# Side-chain changes in a minibinder against a mite dUTPase

An isoleucine in an otherwise highly charged loop marks the site studied here, on the mitochondrial-like deoxyuridine 5'-triphosphate nucleotidohydrolase (dUTPase) of Panonychus citri. None of the binders has been made or assayed; all structures and binding effects are computed.

Target sequence: MIKIKLLSDKAIIPRRDSLQDIGLILHAAKSCMIKPRDKVVVPTDLQIELPTGCYGRITQRPGLSYNRSIAVGTSIIDSDYRENVSVVIFNFSDDYYRINHGSRIAQLICEQIIIPESVIQLR

Starting minibinder, 69 residues: MSYFIPPGTTQADLKKLASKLAKELGIDLDDDNIEVYYLSDNIFEIEDGDRKFLLIFDEKGNASLYRIR

The two are predicted to dock like this:
């Protein structure tokens, strides 16, 4: 079970856009501008508790504009990460790009993994 | 899924709704002390100090508040 604490009044609940989506849509908690050829860190104002044995992968959402030269930096959220989940967004264009509060900026995919204890224990 | 919560719903929206529903139960929530947790597609946990509530949306988007602590 994933548990999500909303950290501010501007935080928007992350949800699937359709029943078949594998990830939860993350939304910008504030408006910002990305200068040409630059990047920004966009807060979601969410604290996320992932299930035991899982990690979170932040990645580009389905249907993000294929024409805008905007890319989401992929990141990993460990199961014990408890800080404000944020998304790095790159602007590869020559124009300023505006992100509005509430814009869909990424998706979060919860993936089950095996976490080995130690190499020394592999006897 | 049949449960409906409007896209773009914020914590402020949930706090306002929880406070309105709590008043119908005779309870005044302290807006500055409310913590909101999203548990599933249609269920939120609302904490106000030691008091705990579930805020649950039905498939038409109607919300109900239940005190659990």
């Amino acid at each position: 079970m994933i548990k999500i604490k909303l950290l501010s009044d501007k935080a928007i609940i992350p949800r699937r856009d359709s029943l078949q989506d594998i990830g939860l849509i993350l939304h910008a908690a504030k408006s910002c501008m990305i200068k040409p050829r630059d990047k920004v860190v966009v807060p979601t104002d969410l604290q996320i508790e992932l299930p035991t044995g899982c990690y979170g992968r932040i990645t580009q959402r389905p249907g993000l504009s294929y024409n805008r030269s905007i890319a989401v930096g992929t990141s990993i959220i460990d199961s014990d990460y408890r800080e404000n989940v944020s998304v790095v967004i790159f602007n590869f264009s020559d124009d300023y790009y505006r992100i509005n509060h509430g814009s869909r900026i990424a998706q979060l995919i919860c993936e089950q993994i095996i976490i080995p204890e130690s190499v020394i224990q592999l006897r | 899924m049949s449960y409906f919560i409007p896209p773009g719903t914020t914590q402020a929206d949930l706090k306002k709704l929880a406070s309105k529903l709590a008043k119908e139960l005779g309870i005044d929530l302290d807006d500055d002390n409310i913590e909101v947790y999203y548990l599933s597609d249609n269920i939120f946990e609302i904490e106000d100090g030691d008091r705990k509530f579930l805020l649950i949306f039905d498939e038409k988007g109607n919300a109900s508040l239940y005190r659990i602590r």

The isoleucine is target I13, and binder T9, L14, Y38 and F44 gather around it. The binder's first strand pairs with the target strand spanning K3 to L6, while its first helix meets the loop around target D9. Each round applies changes to the running best, initially this starting binder.

## 1. K15R and Y38K

Together, K15R and Y38K appear strongly detrimental to predicted binding. Binder K15, in the helix, forms a salt bridge with target D9, and strand residue Y38 rests against target I4, I13 and P14. The variant has no reliable bound model, possibly because lysine brings a charge into that nonpolar patch.

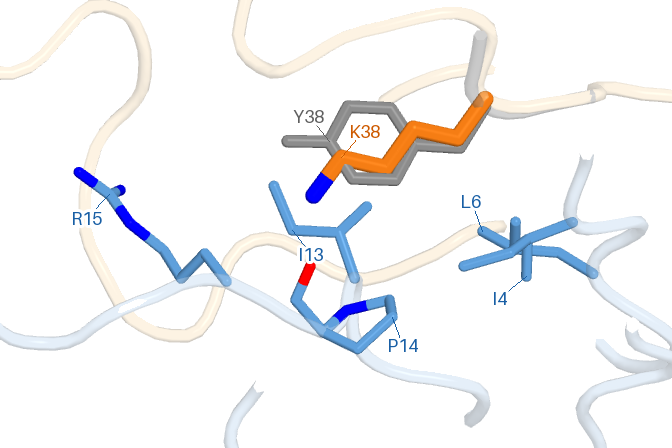
Y38K overlaid on the earlier pose, with the old side chain in gray, the new in orange, and target residues including I4, I13 and P14 in blue. Dashes in these pictures mark polar contacts in a single prediction; the text goes by what most predictions agree on, which may be fewer bonds.

## 2. I5L, P6A and L14D

Once I5L, P6A and L14D are introduced, the design is expected to become a much weaker binder, and its placement is uncertain. In the running best, binder loop residues I5 and P6 meet target R15 through a backbone hydrogen bond and a glancing contact, respectively. Helix residue L14 covers target I13, a job for which charged aspartate is probably unsuited.

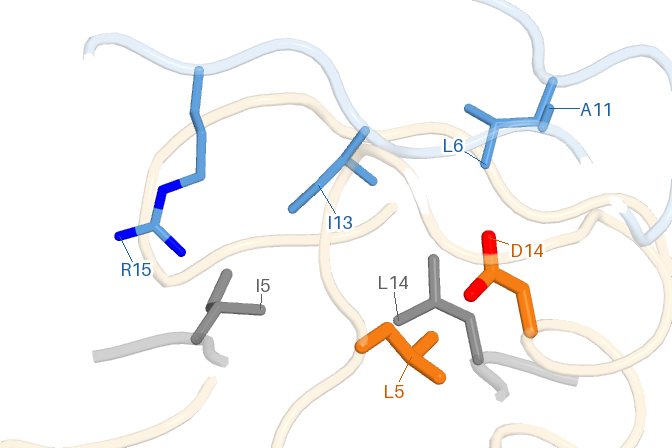
I5L and L14D overlaid on the earlier pose, near target I13 and R15.

## 3. A12V and L39Y

With A12V and L39Y, the binder is predicted to hold the target far less firmly. Binder A12 sits against target D9, backbone bonded to backbone, and L39 lies along target K3. Both replacements are bulkier and may crowd these contacts, though no dependable pose is available to check.

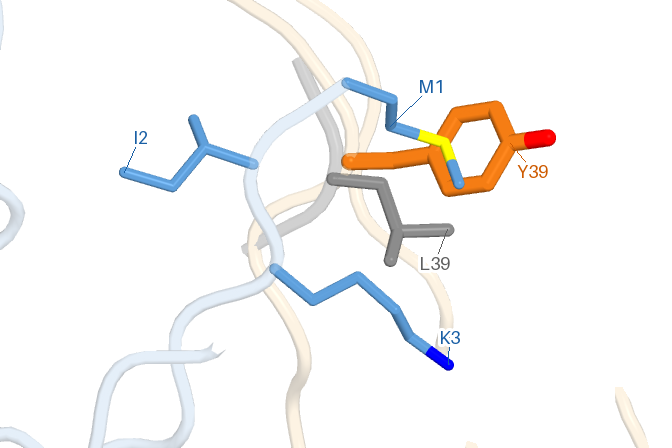
L39Y beside target M1, I2 and K3.

## 4. A12V, Y37F and F44W

Under A12V, Y37F and F44W, computed affinity moves sharply downward, leaving no credible complex. Binder Y37, which lies across target K3 and K5, loses its hydroxyl, while F44, on the second strand next to target I13, grows larger. The recurrence of A12V casts suspicion on valine beside target D9, without isolating it.

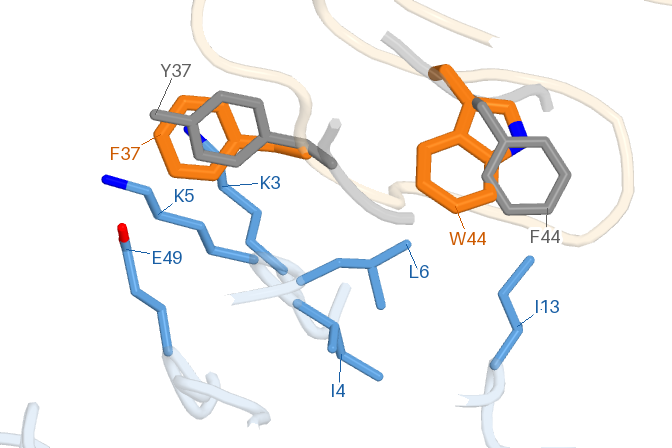
Y37F and F44W with target K3, K5 and I13.

## 5. S2I and Y38F

For S2I and Y38F, the predicted binding verdict is strongly favorable, and both are carried forward. Binder F38 keeps the backbone hydrogen bond to target I4 and the packing against I4 and P14, but exchanges I13 for L24. Shedding the hydroxyl plausibly lets the ring settle among these nonpolar groups.

Binder I2 now grazes target L19, where serine made no lasting contact, and binder D41 gains a salt bridge to target R16. Neither change can take sole credit.

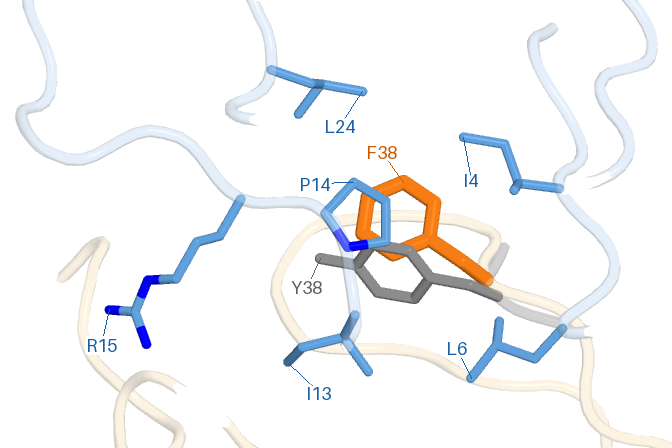
Y38F among target I4, I13, P14 and L24.

## 6. I2W and A12K

The changes are I2W and A12K, and modelled binding is greatly weakened relative to the running best. Tryptophan replaces a residue that only skims target L19. Lysine might seem a natural partner for target D9, but its length may not suit the close backbone approach there. With the pose unresolved, this remains conjecture.

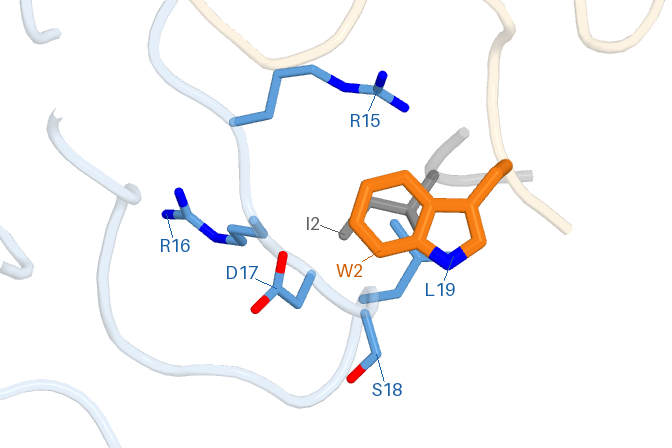
I2W beside the target loop from R15 to L19.

## 7. G8P, T9V and F38Y

G8P, T9V and F38Y appear highly detrimental in the prediction, which finds no convincing pose. Binder G8 brushes target I12, and T9 pairs its backbone with target I13, so a rigid proline could distort this loop. The starting design docks with Y38, so restoring that hydroxyl is unlikely to be the whole explanation.

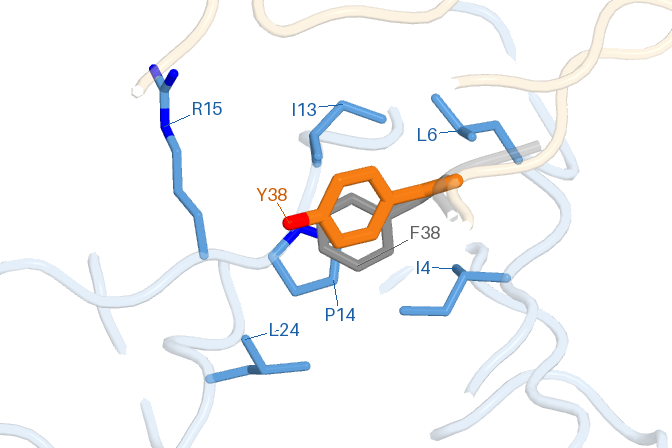
F38Y with target I4, P14 and L24.

## 8. Y3W, Q11D and V36N

Once Y3W, Q11D and V36N are introduced, predicted binding becomes far weaker and the binder cannot be reliably placed. Binder Y3 has no regular partner, but Q11 and V36 both pack against target L6. Aspartate may be repelled by nearby target D9, and polar asparagine is probably a poor neighbor for the leucine.

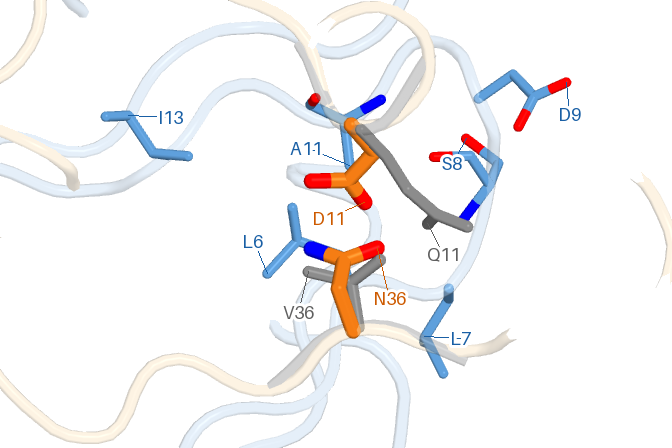
Q11D and V36N overlaid on the earlier pose, near target L6, S8 and D9.

## 9. Y3L, L39V and F44S

With Y3L, L39V and F44S, the modelled grip is much looser, and no trustworthy pose emerges. Binder Y3 has no stable contact to lose, whereas L39 and F44 lean on target K3 and I13, respectively. Shortening both likely removes useful packing.

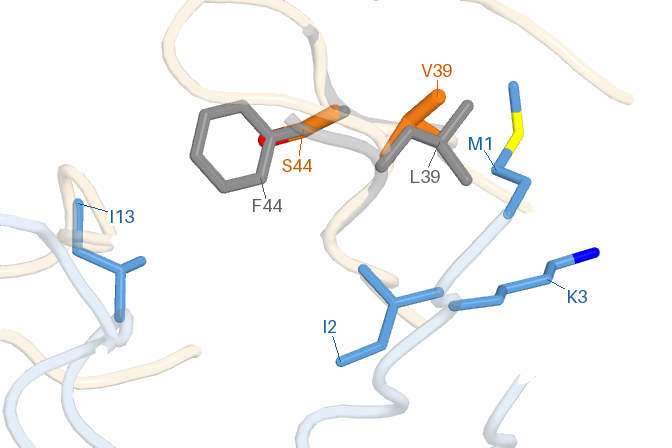
L39V and F44S overlaid on the earlier pose, with target K3 and I13.

## 10. I5A, P7L and L39I

Under I5A, P7L and L39I, predicted affinity hardly moves, and the running best stands. Binder A5 loses the packing on target I13, and Q11 loses a hydrogen bond to target L6. In apparent compensation, binder L7 settles against target R15, and F4 against target R15, R16 and L19. Binder I39 preserves the contact with target K3.

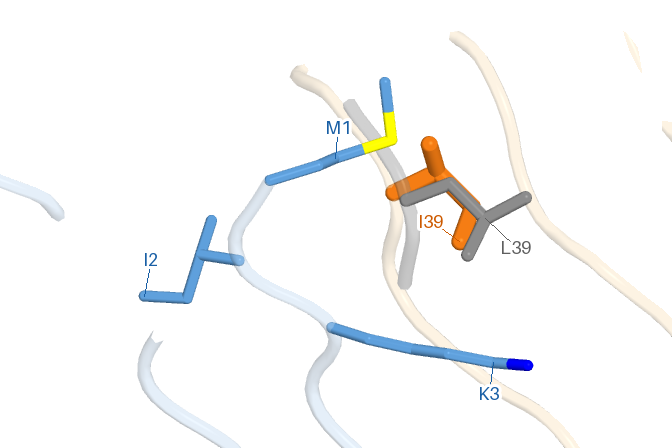
L39I next to target M1, I2 and K3.

## 11. E35N and F38A

For E35N and F38A, the computed verdict is unfavorable. Binder N35 still touches target K5 but lacks the charge for a salt bridge. A38 retains its backbone bond while giving up the ring's packing on target I4, P14 and L24. The bridge from binder D41 to target R16 also disappears, and new contacts with target I13 and L19 evidently fall short of compensating.

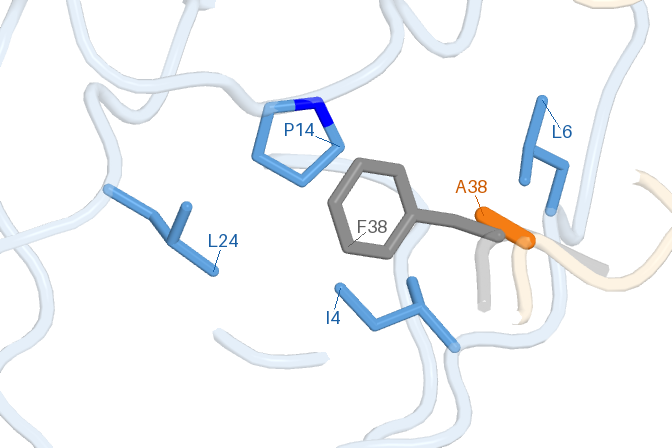
F38A facing target I4, L6, P14 and L24.

## 12. V36A, Y37H and L39D

This round makes V36A, Y37H and L39D, and predicted binding is severely weakened, with no well-defined complex. All lie on the pairing strand, where binder V36 meets target L6, and Y37 and L39 cover the target's K3 and K5 between them. Aspartate could attract K3, but packing along the lysines' hydrocarbon stems may matter more.

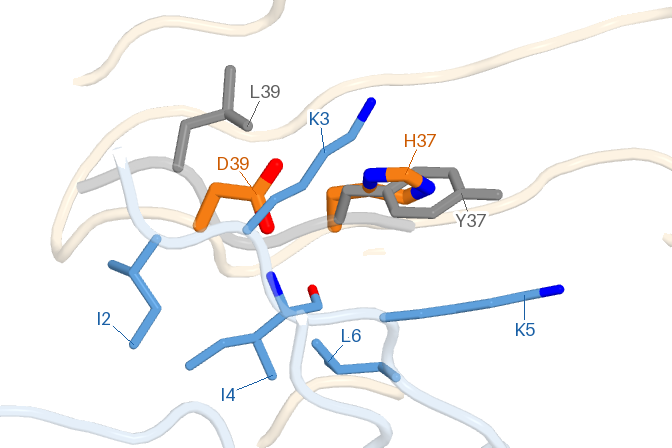
L39D and Y37H overlaid on the earlier pose, along target I2 to L6.

## 13. M1S, Y3N and Q11A

M1S, Y3N and Q11A appear beneficial to predicted binding, and all join the running best. Binder A11 gives up glutamine's hydrogen bonds to the backbone of target L6 and S8, yet keeps its own backbone bond to target A11 and its packing on L6 and D9. Binder L14 and F38 regain contact with target I13, perhaps because the smaller residue lets the binder reseat. Binder S1 only brushes target L19 and N3 has no steady partner, although neither can be excluded as a contributor.

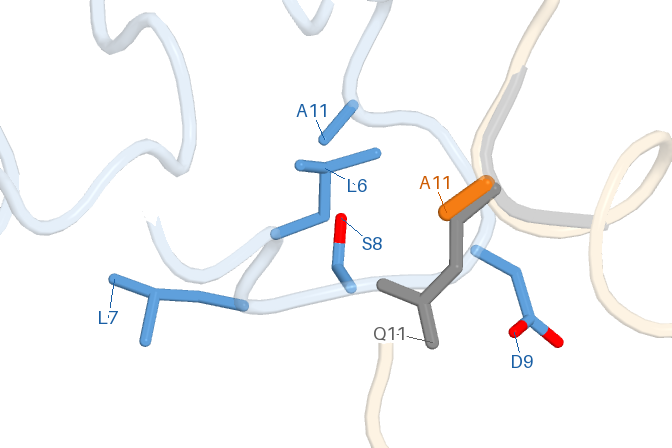
Q11A beside target L6, S8, D9 and A11.

## 14. S1F, E35Y and F38T

Once S1F, E35Y and F38T are introduced, the design becomes a much weaker binder in the model. Binder F1 gains packing on target R16 and L19, but Y35 forfeits the salt bridge to target K5. T38 adds a hydrogen bond to the backbone of target I4 while losing I13, P14 and L24, probably a poor exchange.

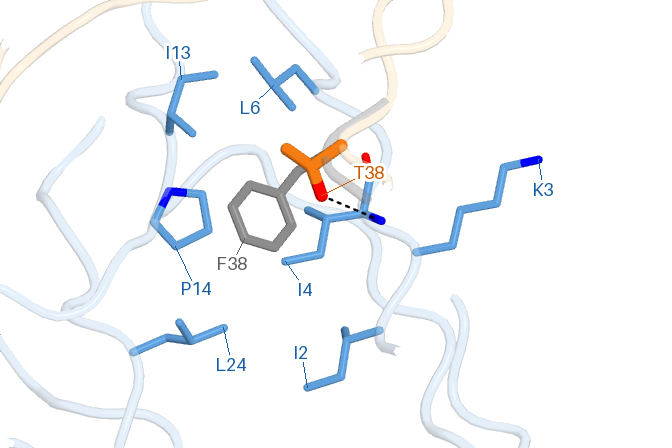
F38T with target I4, I13, P14 and L24.

## 15. I5Q, Y37I and F38I

With I5Q, Y37I and F38I, the binder is expected to hold far less firmly. Binder Q5 still packs on target I13, but I37 keeps only target K5, and I38 touches target L6 instead of L24. Binder L39 and E45 also leave target K3, and D41 leaves target R16. Branched side chains seem unable to stand in for this pair of rings.

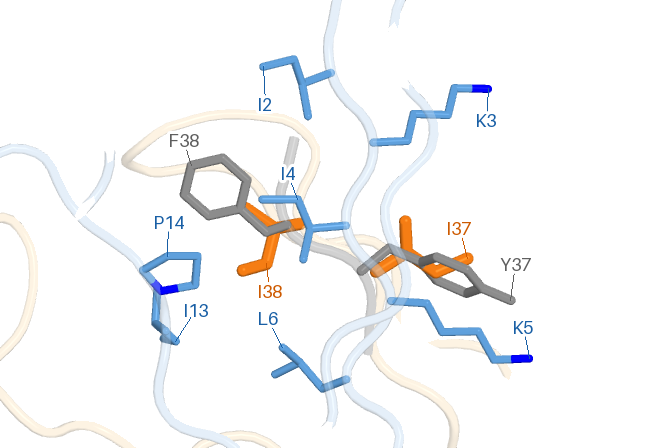
F38I and Y37I with target K3, I4, K5, L6, I13 and P14.

## 16. P7A and S19A

Under P7A and S19A, computed affinity stays about level, and neither change is kept. Binder A7 only skims target R15 and R104, whereas proline rests against R15, suggesting that this contact contributes little. Helix position 19 has no persistent contact with either side chain.

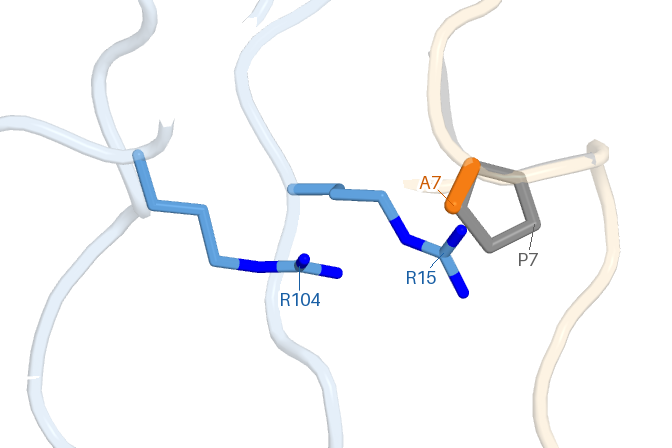
P7A near target R15 and R104.

## The best design and what the target wants

The best design comes from round 13. It carries M1S, S2I, Y3N, Q11A and Y38F, and is predicted to bind far better than the start, through a confidently modelled interface.

Final sequence: SINFIPPGTTAADLKKLASKLAKELGIDLDDDNIEVYFLSDNIFEIEDGDRKFLLIFDEKGNASLYRIR

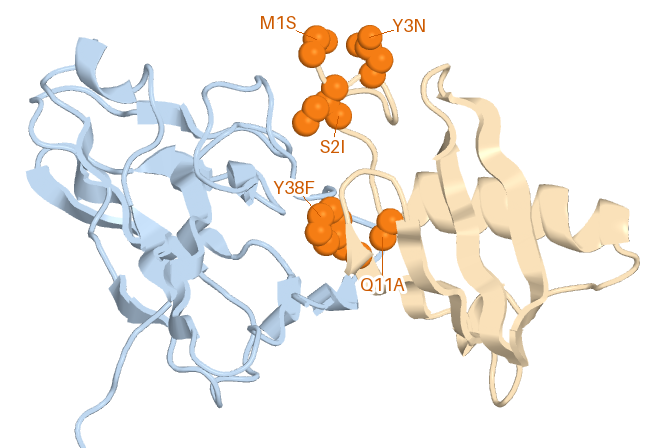
The final complex, with the target in pale blue, the binder in pale orange and the changed side chains as orange spheres.

The predictions favor a binder strand whose backbone pairs with target L6 and I4 through positions 36 and 38. Phenylalanine looks best at 38, being the only residue seen there to reach target L24. Around target K3 and K5, they favor packing from binder Y37 and a leucine or isoleucine at 39, flanked by acidic E35 and E45, while binder D41 pairs with target R16.

At the target loop, they favor binder T9, L14 and F44 around I13, with small residues at 11 and 12 and a lysine at 15 facing target D9. Binder position 7 seems tolerant. Because changes always come in groups, these preferences are inferences, but the predictions argue against charge at 14 or 38, extra bulk at 12, and loss of the acid at 35 or the rings at 37, 38 and 44.